Scientist: The target is methylated-DNA--protein-cysteine methyltransferase from a Christensenellaceae bacterium: MSVDNLLITESPVGNILITAEEGFIIELDFVQNNYNCEHTKKLNKIGGQYEQPVLKQAHEWLYNYFEGKVQEIPPIKLQGTDFRMMVWELIKEIPYGKTKSYGELAKILAKRRGSAMSARAVGGAAGKNPIAIIVPCHRLVGANGKLVGFGGGIEKKRILLEIEREYSGR

The starting minibinder is: PSAEELWEESLKRMREFAEENPENSPQMRILRFLLEKLEEYGEEYMGKEKELRELIIDVAEVILYYVKVPKEFAEFLKEAIKELRQ

Nothing here is measured in a lab; the structures are computed, and each outcome reflects how the predicted interface scores.

What happens with the binder replacements R29K, F33P, E36D and Y66V?

Colleague: They bring a large predicted loss, and the binder cannot be placed reliably. In the starting design, its R29 forms a salt bridge with target E27, while F33 and Y66 cover nonpolar target residues including L6, I8 and L43. Proline may disrupt helix 2, and valine may leave a gap beside helix 3, but the effects cannot be separated.

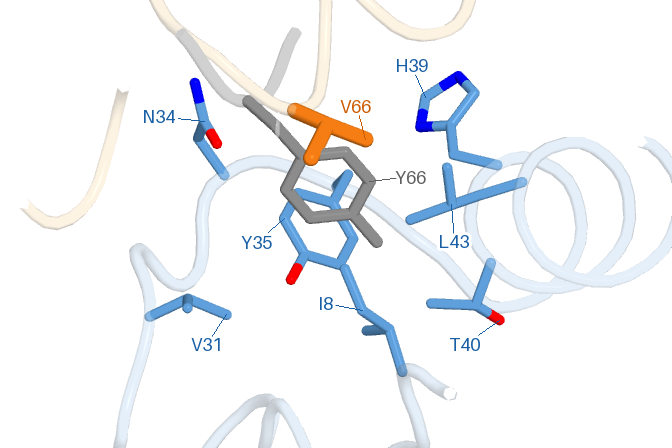
Binder Y66V near target I8, H39 and T40, with the old side chain gray, the new one orange and target residues blue. Here and below, any dashes link polar atoms that lie close in one sampled model; the text counts only contacts that most of the models share.

Scientist: What about F33V with Y66F?

Colleague: The calculation favors this pair, which becomes the incumbent. The smaller V33 keeps only target L6. F66 gives up the hydrogen bond to target T40, but still meets I8 and H39 and now reaches N33 and L43. A wholly nonpolar ring may suit that patch, though either replacement could account for the gain.

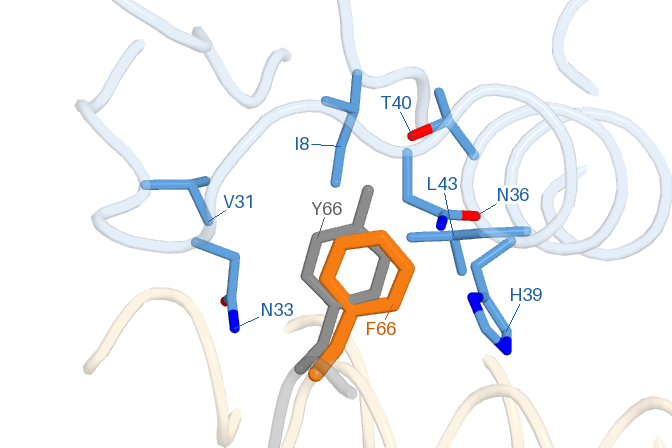
Binder Y66F among target I8, N33, H39, T40 and L43.

Scientist: On that background, how do I30V, L34M, K37M and E61M fare?

Colleague: They are far inferior by the score, with no dependable complex. In the incumbent, I30, L34 and K37 together cover target L17, L43 and I46, and E61 pairs with target K42. Reshaping that packing while removing the charge pair plausibly costs too much.

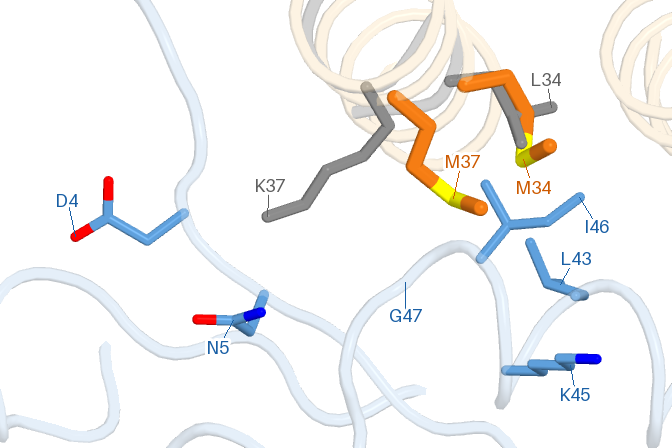
Binder K37M and L34M laid onto the earlier design's pose, near target L43 and I46.

Scientist: And V62T with Y65H, both in helix 3?

Colleague: That trial is a predicted loss. The more polar T62 keeps target L43 but loses K42. H65 trades tyrosine's hydrogen bonds with target N33 and N34 for bonding to the N36 backbone. Extra packing appears in binder helix 2, so the contacts give no simple explanation.

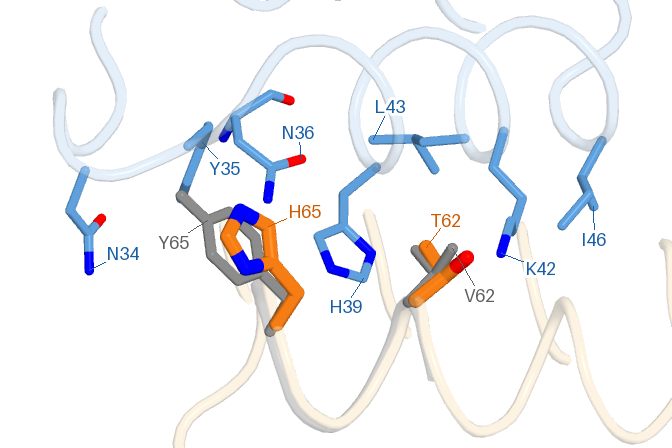
Binder Y65H and V62T beside target N36, H39, K42 and L43.

Scientist: What do P26A and Y65R do?

Colleague: They are disfavored by the calculation. P26, early in helix 2, rests against target D29, whereas alanine only grazes that area. R65 retains target H39 but loses the contacts with N33, N34 and N36. Looser packing at either site could be responsible.

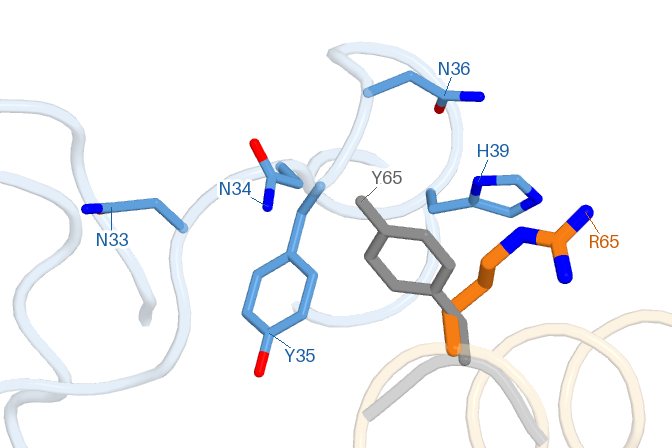
Binder Y65R near target N33, N34, N36 and H39.

Scientist: How does R29Q with I30T compare with the incumbent?

Colleague: The predicted loss is large. Q29 still hydrogen-bonds to target E27, but a neutral amide cannot form a salt bridge. T30 keeps target L43 and loses L17, and its hydroxyl probably suits those leucines poorly. Binder Y65 also loses its backbone hydrogen bond to target N33.

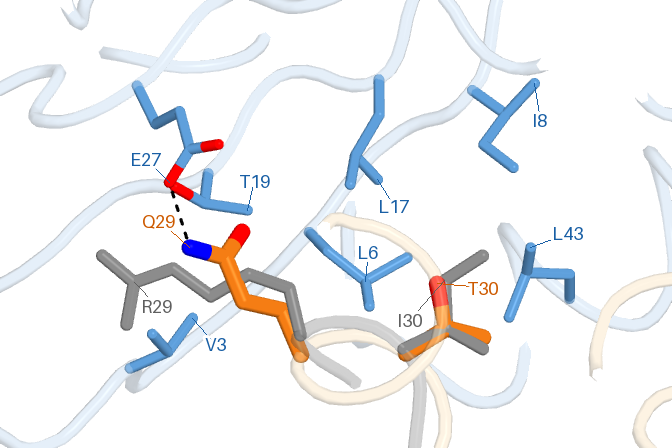
Binder R29Q and I30T with target L17, E27 and L43.

Scientist: Suppose the replacements are I30W and V33I?

Colleague: The calculation strongly disfavors them and finds no trustworthy arrangement. The incumbent's I30 fits against target L17 and L43, and its V33 against L6. Since position 33 accommodates phenylalanine in the starting design, crowding by tryptophan at 30 seems the likelier problem.

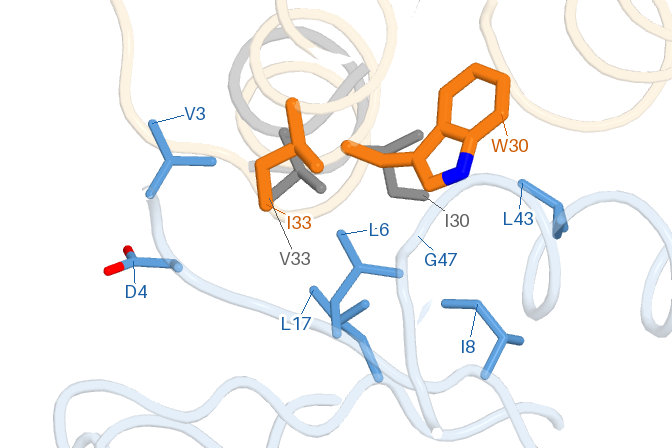
Binder I30W and V33I near target L6, L17 and L43.

Scientist: What if R29Q comes with Y41F?

Colleague: That variant is inferior by the score. Either ring at binder position 41 only brushes target I46. Q29 again exchanges the salt bridge to target E27 for a hydrogen bond, and it also touches L17. With little changing at 41, the missing positive charge is the more plausible cause.

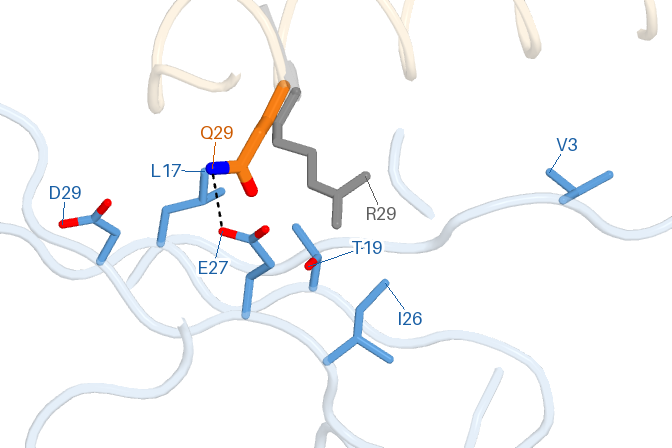
Binder R29Q beside target L17, E27 and D29.

Scientist: How about S25N with V62E?

Colleague: It gives a predicted gain, and both carry forward. Position 25, in a binder loop, has no lasting target contact before or after. V62 lies against target K42 and L43, whereas E62 forms a salt bridge with K42 and a hydrogen bond with H39. Glutamate appears to complement this polar side of the target helix, although the trial does not isolate it. Meanwhile, binder Y65 shifts its hydrogen bonding from target N33 and N34 to N36.

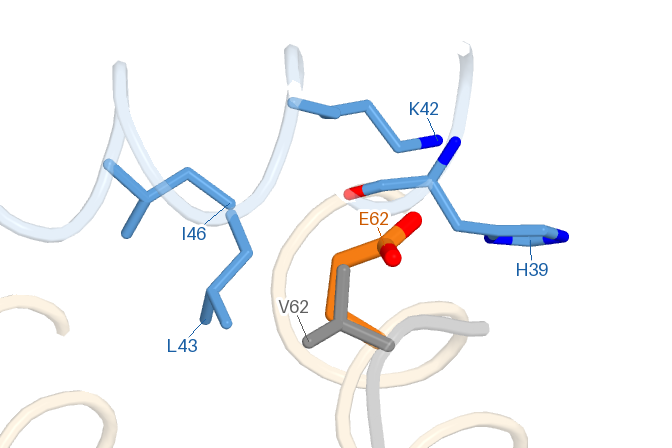
Binder V62E with target H39, K42 and L43.

Scientist: From there, what comes of E36S and E62A?

Colleague: They are disfavored by the calculation. In helix 2, E36 touches target V3 and bonds to the D4 backbone, while serine here only skims S2. A62 forfeits the interactions with target H39 and K42. That fits a useful role for glutamate at 62, though both sites lose contacts.

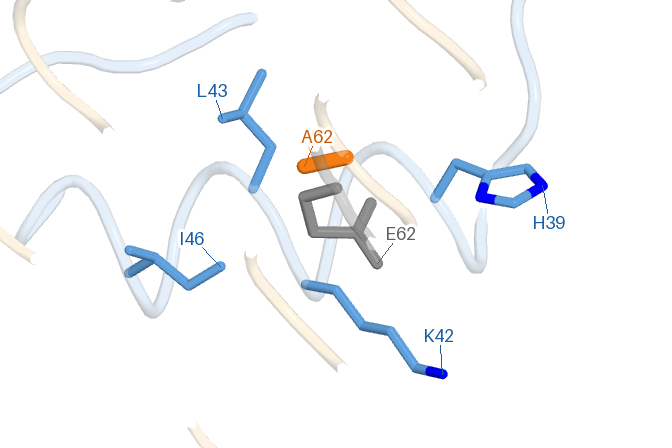
Binder E62A near target H39, K42 and L43.

Scientist: And D58W together with E62Q?

Colleague: A large predicted loss follows, leaving the binder's placement uncertain. The incumbent's D58 and E62 both form salt bridges with target K42. Neutralizing them while adding a bulky ring probably spoils the match between helix 3 and that lysine.

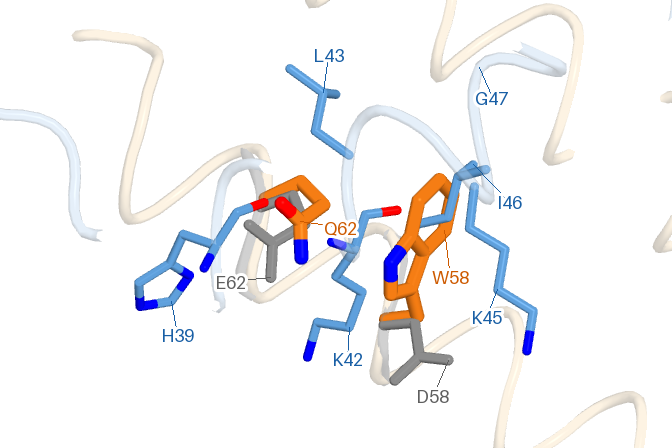
Binder D58W and E62Q laid onto the earlier design's pose, near target H39, K42 and I46.

Scientist: What is the result for I30R and V33E?

Colleague: They come out far inferior by the score, and no reliable complex emerges. In the incumbent, I30 meets target L43, and V33 meets D4 and L6. Burying charges against leucines is generally costly, and target D4 might also repel the new glutamate.

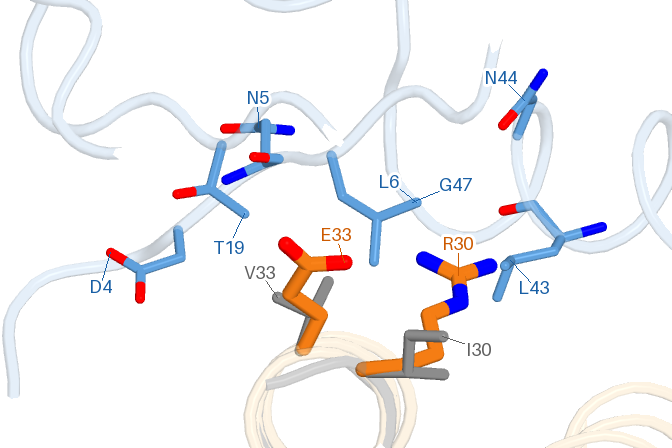
Binder V33E and I30R laid onto the earlier design's pose, near target D4, L6 and L43.

Scientist: How do E36S, E51K, L55F and Y65A do together?

Colleague: This combination is superior by the score and becomes the incumbent. F55, in helix 3, reaches target I46, where leucine has no steady contact. S36 this time preserves the hydrogen bond to the target's D4 backbone, and binder E40 takes over the contact with V3. Binder K51 makes no lasting contact, and A65 keeps only target H39. The new nonpolar packing may offset tyrosine's lost contacts, but no replacement can claim the gain alone.

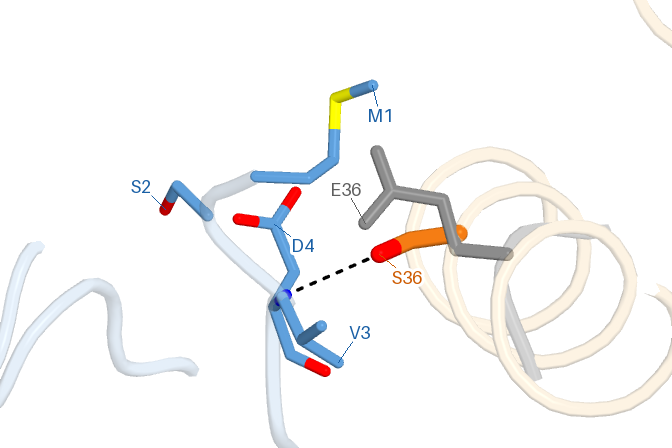
Binder E36S beside target S2, V3 and D4.

Scientist: What happens with E61V and F66Y?

Colleague: They produce a large predicted loss. V61 cannot keep the salt bridge to target K42 and scarcely reaches H39. Y66 retains most of phenylalanine's packing and hydrogen-bonds to target T40, so added hydrogen bonding is no guarantee of improvement. The lost charge, the cost of burying a hydroxyl, or both may be responsible.

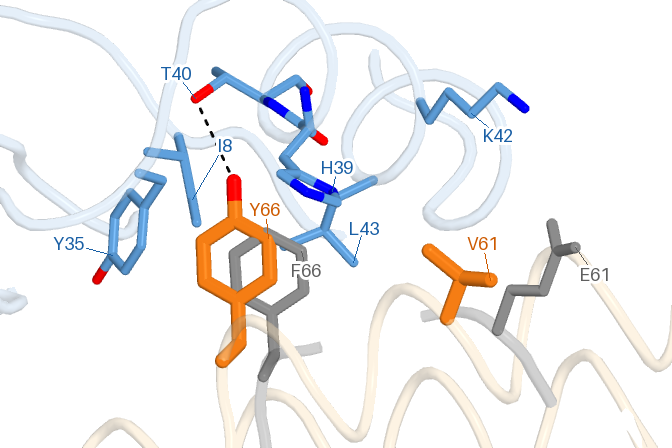
Binder F66Y and E61V among target I8, H39, T40 and K42.

Scientist: And E61Q with A65L?

Colleague: The calculation strongly disfavors them. Q61 reduces the salt bridge with target K42 to a hydrogen bond, and L65, like alanine, touches only target H39. Elsewhere, binder R29 loses its salt bridge to target D29, and binder S36 its bond to target D4. The charge at 61 is again a suspect, although leucine's bulk could also shift the binder.

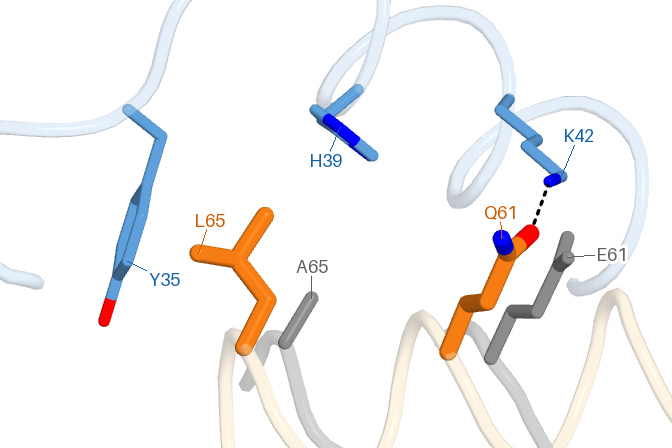
Binder A65L and E61Q near target Y35, H39 and K42.

Scientist: Which design is best overall?

Colleague: The incumbent carrying S25N, F33V, E36S, E51K, L55F, V62E, Y65A and Y66F is far superior to the start by the score, and its interface is confidently predicted: PSAEELWEESLKRMREFAEENPENNPQMRILRVLLSKLEEYGEEYMGKEKKLREFIIDVAEEILAFVKVPKEFAEFLKEAIKELRQ

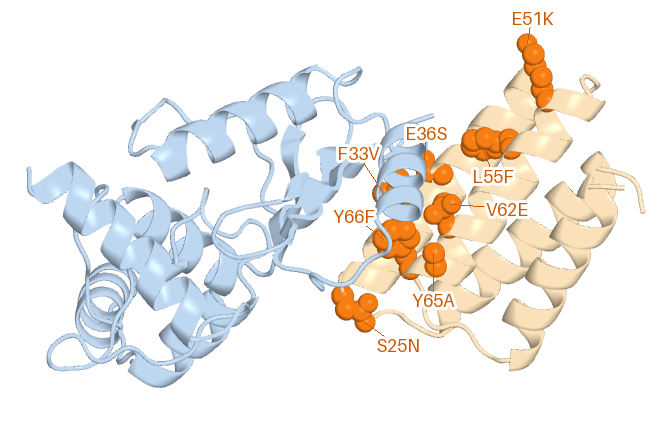
The whole final complex, with the target pale blue, the binder pale orange and side chains that differ from the start as orange spheres.

Scientist: What does this target want from a binder?

Colleague: The predictions favor nonpolar packing flanked by complementary charges, though each position's preference is inferred from combined replacements. In binder helix 2, medium-sized aliphatic side chains at 30, 33 and 34 cover target L6, L17, L43 and I46, and K37 also lies along I46. In helix 3, phenylalanine at 66 meets target I8, Y35, H39 and L43, and phenylalanine at 55 reaches I46.

Around that patch, they favor arginine at binder position 29, facing target E27 and D29, and glutamates at 61 and 62, facing target K42 and H39. Small side chains can suffice at 36 and 65. They disfavor designs that neutralize those charged positions, put proline or a charge at 33, or exchange I30 for something smaller, bulkier or more polar.